Stepwise mutation of a minibinder against a SUKH superfamily protein

Target, a SUKH superfamily protein: MSLDRLRAMMPSSAHRGEPIDWAAAELAHGPFPSDYREFVDTYGAGSIDGLLGIGHPLVISEPGVVPIDVAEETDDARLHFARVRTGLPDEVADASALRGWGDTAGADTLAWIAVDPDPDRWPVVVWSRSKGEWLVQGSGMADFLVGLLAGELAQCPLSDLSLWGRPEQEYIPWWEER

Starting binder, 67 residues: MITEEEFFELYLEYFLYQLYDMIEVFRKNGYSEEESEENIPILLRRFFRFFPFFRRLFRRYLRRIRQ

This is the structural model for those sequences.
């Protein structure tokens, strides 16, 4: 399983978050890739060492801490799409083909190209702030994260190299953000 | 040794660098200044989202060096 390698690089928190109501999330947003669902069930929404944020599948309102959700990441991705299509394949015909799942402290936006009816076939695509263009990846989210942390992608798609090839990062779930 | 206030100032400078860099990238790609400025709210949300994580990491660092 792709998550096994990620867990070896980046242990999950000892404290588990509340179970996710995936039926509600899918009613609100449509289907999600299975690796994203497993990631959120295991790690929770949060960040890799405060440098790469993973969006929550539902809107959460908590005093003092509000994790960014997939709706906000999707809105950001679609705003970028409205301005720049460089790097996107022709099959991304309009903004509805983009579904956001994360971002970075370097102001990149992380999304899927959600064209295939099977969400497990959706590739990651990165809106790179530094390049002003889209960088399609050859994998889903879990394999992308492994490739990023192991330095095994063809090149770092992020605007800075802070995570590039640096395994054993700390994952910080939103409920431990204090 | 830097203080939490000095750390915030460094983080703010990093944010301002990101903003400047984004505007220049868009300008080189033919976007108007107005079009580039539509991304400012995105950058502000991310500045505030990631500030607590960076602050927590900094406090962890201070605890380590004081032991």

The site has an acidic patch at target E73, D76 and D103, flanked by a helical face bearing L79, H80 and R83, loops around G50 and A105, and the stretch from W127 to E133. The binder's first helix runs past target A105 and R129, while its second presents arginines to the acidic patch and phenylalanines to the G50 region. All structures and changes in binding here come from computation, not experiment. Each step mutates the working design, the best one so far, and is compared with it.

In step 1, modeling V25D/L43K destabilizes the complex. In the binder's first helix V25 rests on target S130, and in its second L43 grazes target A107. The variant cannot be placed reliably, but charges may be costly to bury at these formerly nonpolar positions.

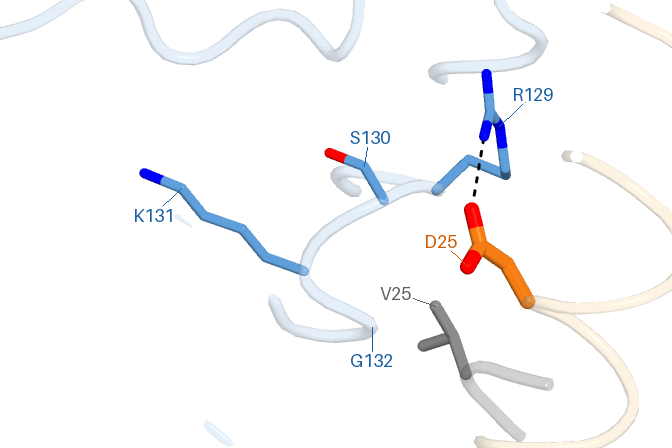
V25D near target R129, S130 and K131, with the old side chain gray, the new one orange and target residues blue. These views use one predicted model apiece and draw its polar contacts as dashes; the discussion ignores those that don't recur across predictions.

In step 2, P52R/F53H is predicted to bind about as well as the working design. Both lie in the second helix, where P52 brushes target E177 and F53 lies against target S47, G50 and E177. The new arrangement is uncertain, so the contacts offer no explanation, and neither mutation is kept.

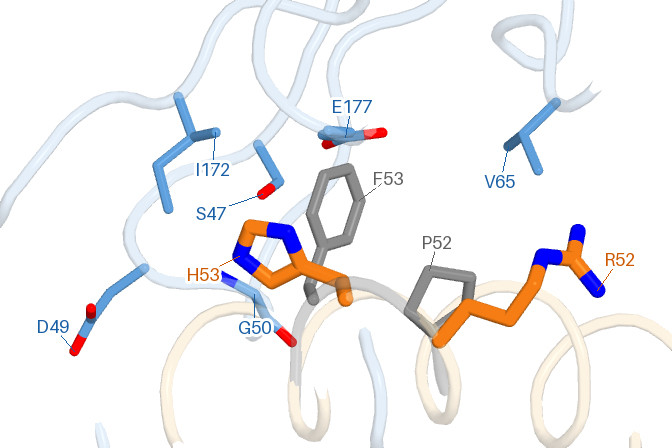
P52R/F53H near target S47, G50 and E177.

In step 3, scoring N29K suggests better predicted binding. N29, late in the first helix, only skims target K131. The lysine hydrogen-bonds to the K131 backbone, lies against target G132 and forms a salt bridge with target E133. Its reach and positive charge plausibly outweigh the accompanying loss of binder Y31's hydrogen bond to the target R83 backbone. N29K joins the working design.

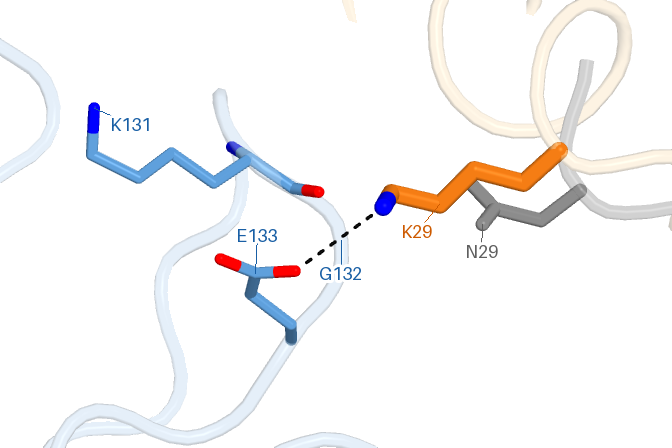
N29K with target K131, G132 and E133.

In step 4, the modeled complex is essentially unaffected by E38R. Binder E38, in the second helix, trades its salt bridge with target R83 for packing against that now like-charged residue. Binder R45 and R49 meanwhile gain salt bridges to target E72, which may compensate. E38 stays.

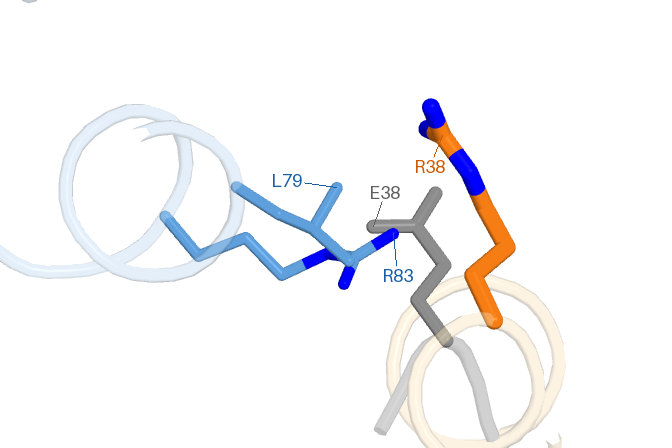
E38R beside target L79 and R83.

In step 5, E38R/I42K is predicted to bind worse than the working design. Besides giving up the bridge to target R83, it replaces an isoleucine that sits on target D76 and L79. The new pose is unclear, but since E38R alone changes little, suspicion falls on putting a charge in this packing position.

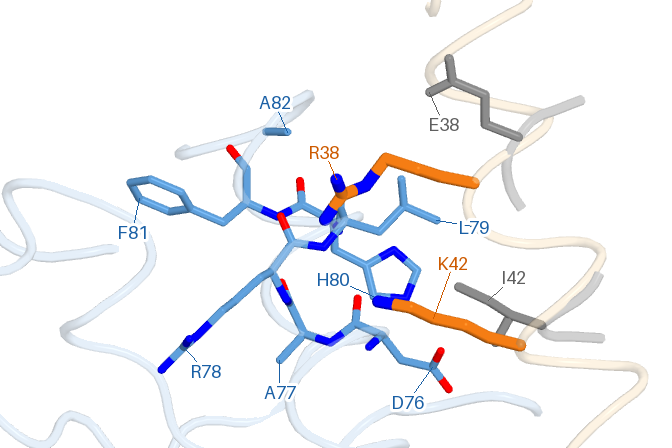
E38R/I42K laid onto the earlier design's pose, near target D76, L79 and H80.

In step 6, scoring E38R/L43F suggests poorer predicted binding. No dependable pose emerges. With E38R tolerated alone, L43F is the likelier cause: the leucine makes only glancing contact with target A107, yet its surroundings may not accommodate a rigid ring.

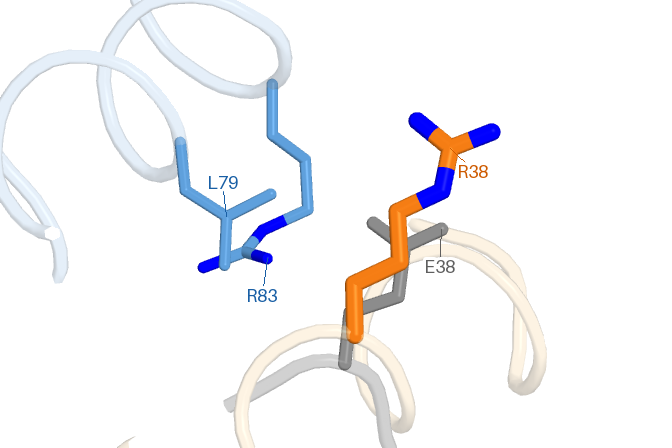
E38R with target L79 and R83.

In step 7, Y14R/R46F strongly destabilizes the modeled complex. Binder Y14, in the first helix, hydrogen-bonds to target D160. Binder R46 forms salt bridges with target E73, D76 and D103 and hydrogen-bonds to T109 and the D108 backbone. Phenylalanine can do none of this, a plausible reason for the drop, although the variant's placement is uncertain and Y14R may contribute.

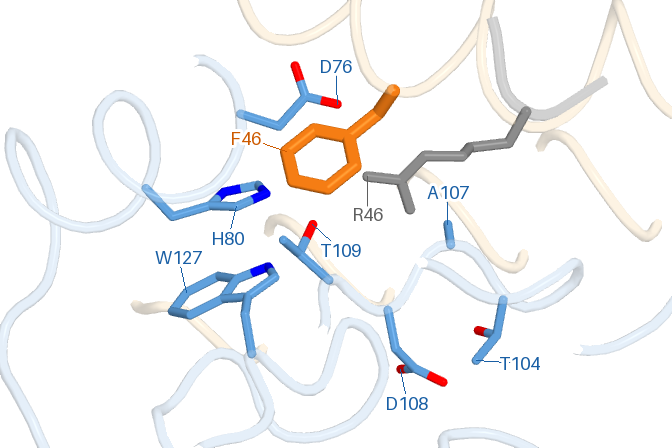
R46F laid onto the earlier design's pose, near target D76, D108 and T109.

In step 8, R49E/R59M is expected to bind far worse than the working design. In the second helix, R49 lies against target I68 and pairs with target D103, whereas R59 has no consistent partner. The new contacts are unresolved, but a glutamate facing the acidic patch would be expected to turn attraction into repulsion.

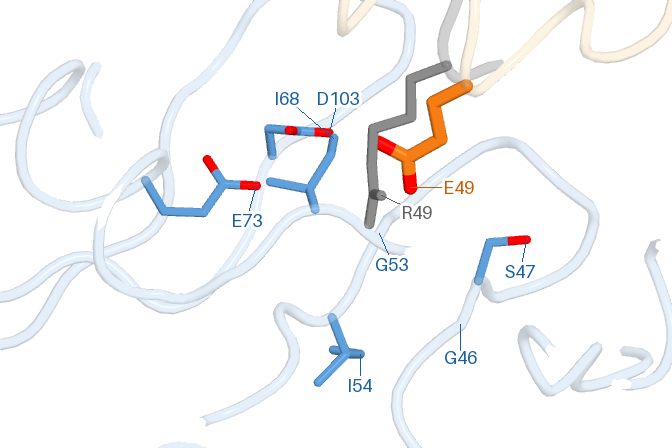
R49E near target I68, E73 and D103.

In step 9, scoring Q18M/I42N suggests poorer predicted binding. Binder Q18, in the first helix, hydrogen-bonds to the backbone of target A105 and nestles against G106 and R129. Methionine lacks its amide, while asparagine at 42 offers less nonpolar surface to target L79. Either could matter, and the variant has no well-defined pose.

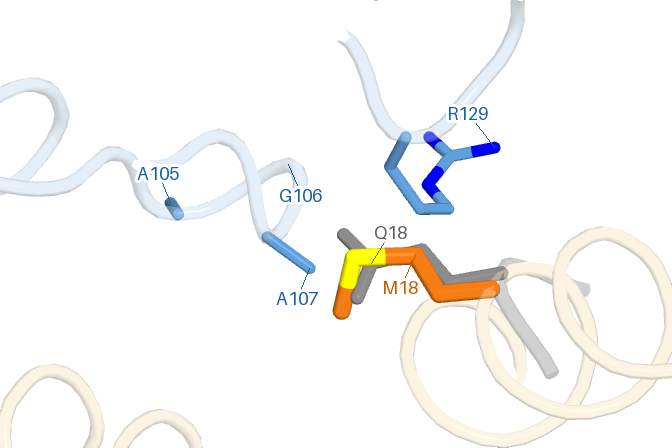
Q18M near target A105, G106 and R129.

In step 10, modeling E38N/L43W greatly destabilizes the complex. Asparagine cannot keep the salt bridge to target R83, and tryptophan adds considerable bulk near target A107. The pose is doubtful, but as that bridge is dispensable in step 4, poor tolerance for replacing L43 is the more consistent reading.

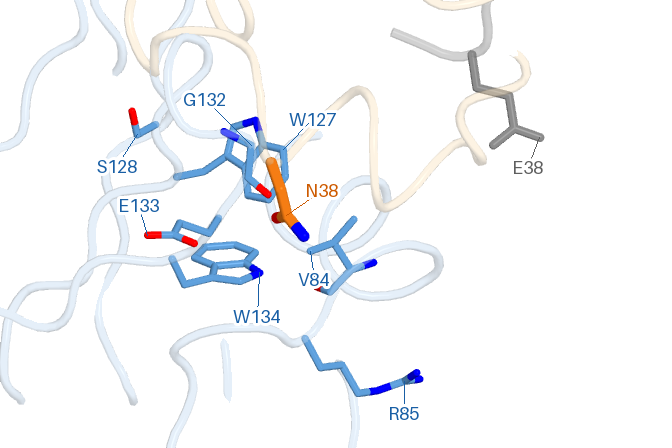
E38N laid onto the earlier design's pose, near target V84, W127 and E133.

In step 11, F53Y is predicted to bind much like the working design. Binder F53 has no persistent contact in the current model, while the tyrosine settles against target S47, G50, I172 and E177, and binder R56 regains contact with I172. The added packing brings no clear predicted benefit, and the mutation is set aside.

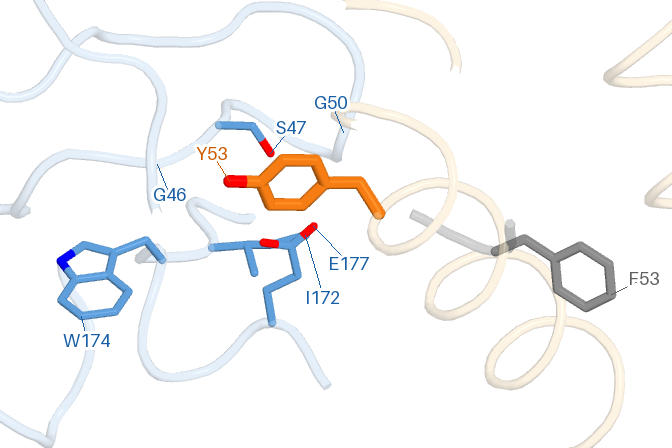
F53Y near target S47, G50, I172 and E177, with the old binder laid onto the new pose.

In step 12, scoring V25Q/K29F suggests much poorer predicted binding. In the working design, binder V25 rests on target S130 and K131, and K29 holds the K131 backbone and E133. Although the variant's position is unsettled, phenylalanine cannot make the polar interactions introduced in step 3. The longer, polar glutamine may add to the cost.

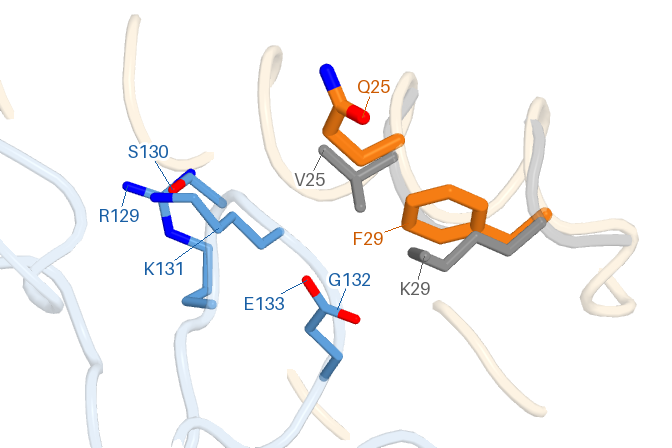
V25Q/K29F near target S130, K131, G132 and E133.

In step 13, the modeled complex is destabilized by Q18R. No trustworthy pose shows the new contacts, but the mutation puts a longer, positive side chain where the binder meets target R129. Together with step 9, this suggests that a neutral amide suits the A105 backbone and its surroundings.

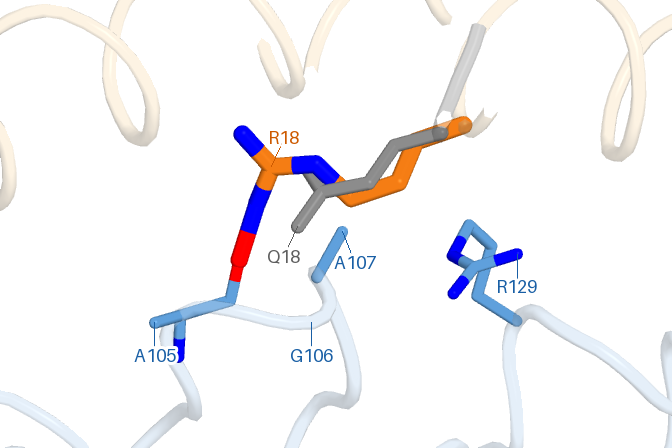
Q18R near target A105, G106 and R129.

In step 14, M22H is predicted to bind better than the working design. Methionine and histidine at this first-helix position both lie against target R129, and binder N39 loses its hydrogen bond to target H80. An imidazole can stack with arginine, but the contacts themselves do not explain the gain. M22H is carried forward.

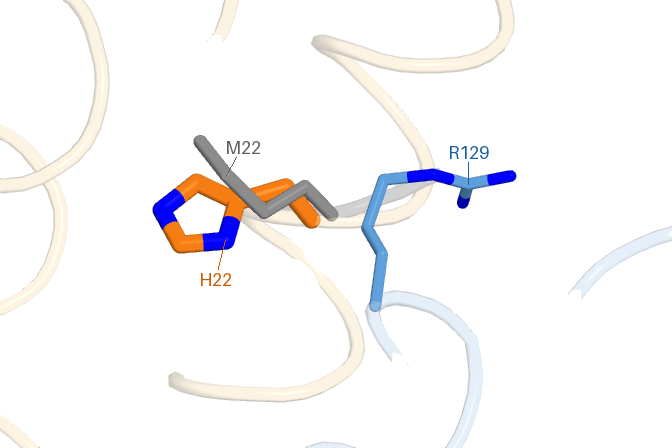
M22H beside target R129.

In step 15, scoring F50R/F54L suggests far poorer predicted binding. In the second helix, F50 covers target G50, G53 and D103 to A105, and F54 lies on target L51 and A105. Removing both rings together may leave this surface poorly filled, but the resulting pose is uncertain and the two effects cannot be separated.

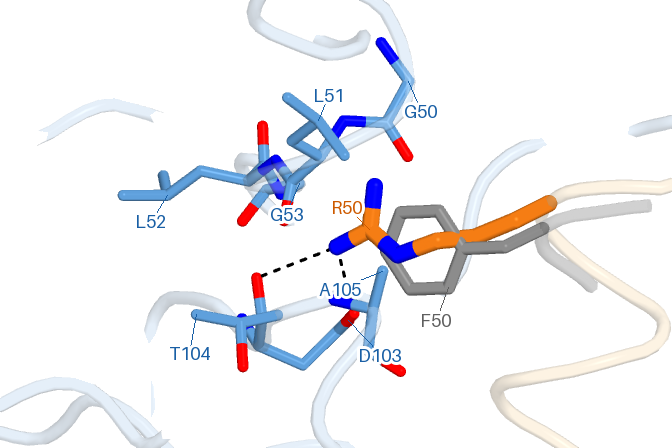
F50R near target G50, G53, D103 and A105.

In step 16, modeling N39L/F53Y greatly stabilizes the complex. Binder N39, in the second helix, has only marginal contact with target L79, H80 and R83, whereas leucine packs against them. Y53 lies on target G50 and E177 and hydrogen-bonds to E177. Binder F26 also reaches target V84, and binder Y31 gains hydrogen bonds to target T86 and the G132 backbone. The neutral result in step 11 hints that the leucine's nonpolar packing matters more, though N39L is not tested alone. Both mutations are kept.

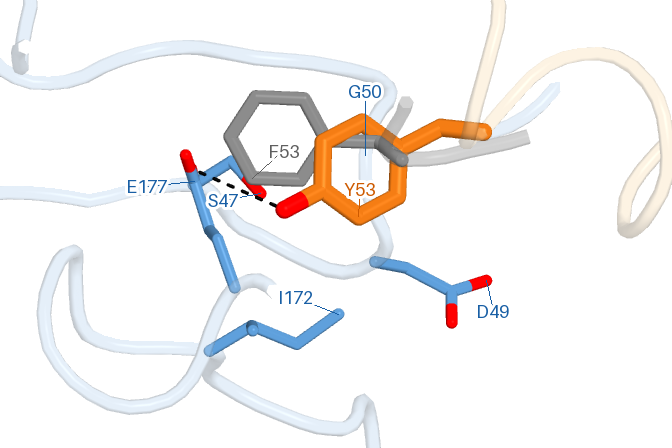
F53Y near target G50, I172 and E177.

In step 17, L57S is expected to bind about the same as the working design. Binder L57, late in the second helix, has no regular partner. Serine touches target D49 and hydrogen-bonds to its backbone, but binder Y53 loses its hydrogen bond to target E177. The changes may cancel, and L57 stays.

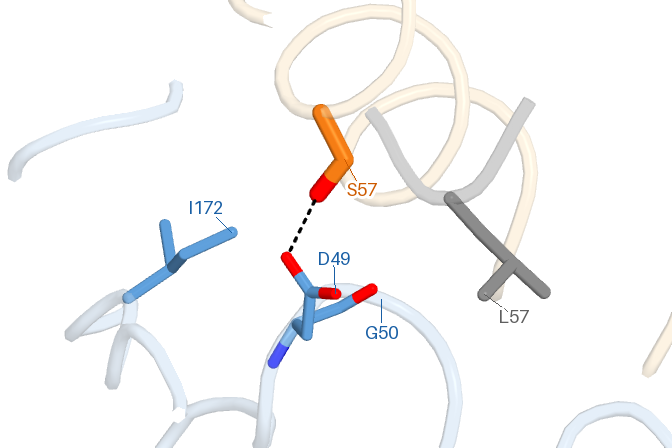
L57S near target D49, G50 and I172, with the old binder laid onto the new pose.

In step 18, scoring E35D/F50R suggests better predicted binding. Binder E35, early in the second helix, only leans on target R83, while aspartate adds a salt bridge to it. Binder R50 keeps the phenylalanine's packing on target T104 and A105, pairs with D103 and hydrogen-bonds to the G50 and D103 backbones. Binder R46 and R49 give up their bridges to D103, R49 instead binds the backbone of target V65 to P67, and Y53 loses its hydrogen bond to E177. Neither mutation is isolated. The contrast with step 15 may reflect the retained F54, the new D35 or the intervening mutations. Both changes are adopted.

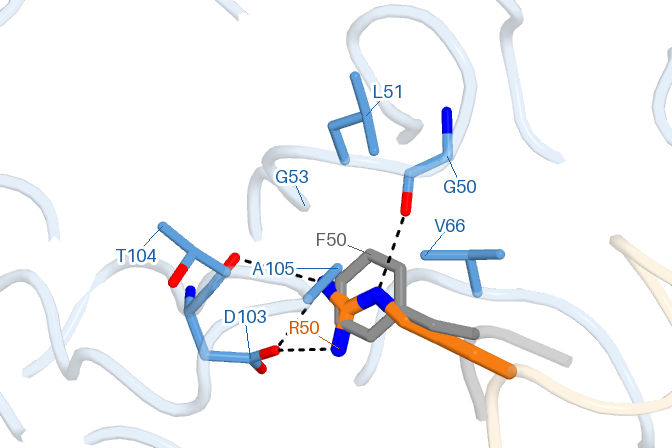
F50R with target G50, V66, D103, T104 and A105.

The best design overall carries M22H/N29K/E35D/N39L/F50R/F53Y. It is predicted to bind far better than the starting binder, and its interface is modeled with confidence.

Final binder: MITEEEFFELYLEYFLYQLYDHIEVFRKKGYSEEDSEELIPILLRRFFRRFPYFRRLFRRYLRRIRQ

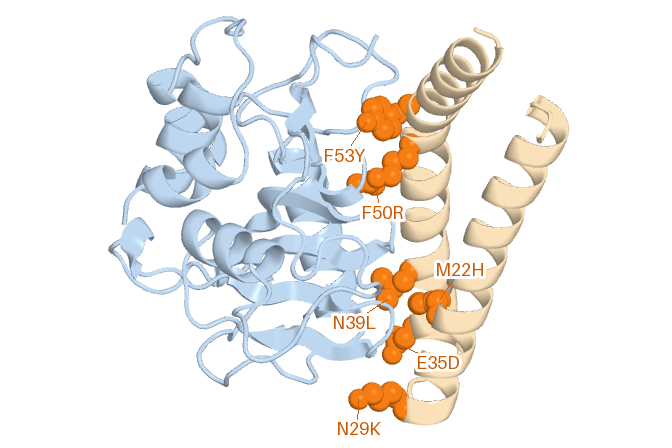
The final complex, with the target pale blue, the binder pale orange and side chains that differ from the start as orange spheres.

Against this target, the predictions favor arginines at binder positions 45, 46, 49 and 50, serving the acidic patch of target E73, D76 and D103 and nearby backbone groups. Arginine at 50 is supported only alongside D35 and F54. Over target L79, H80 and R83, they favor aliphatic packing from binder L39 and I42, with L43 beside target A107. Binder D35 and E38 pair with target R83, although position 38 tolerates arginine.

Along the first helix and the following loop, the favored binder residues are a glutamine at 18 for the target A105 backbone, a histidine at 22 against R129, a compact valine at 25 on S130 and a lysine at 29 for E133. Binder Y14, D21, F26 and Y31 add contacts with target D160, R129, W127 and T86, respectively. Positions 53 and 57 appear more permissive.

The predictions argue against arginine at 18 and, with less certainty because these mutations come in pairs, against phenylalanine at 29 or 46, glutamate at 49, polar or charged residues at 25 and 42, lysine or aromatic rings at 43, and removing the rings at 50 and 54 together.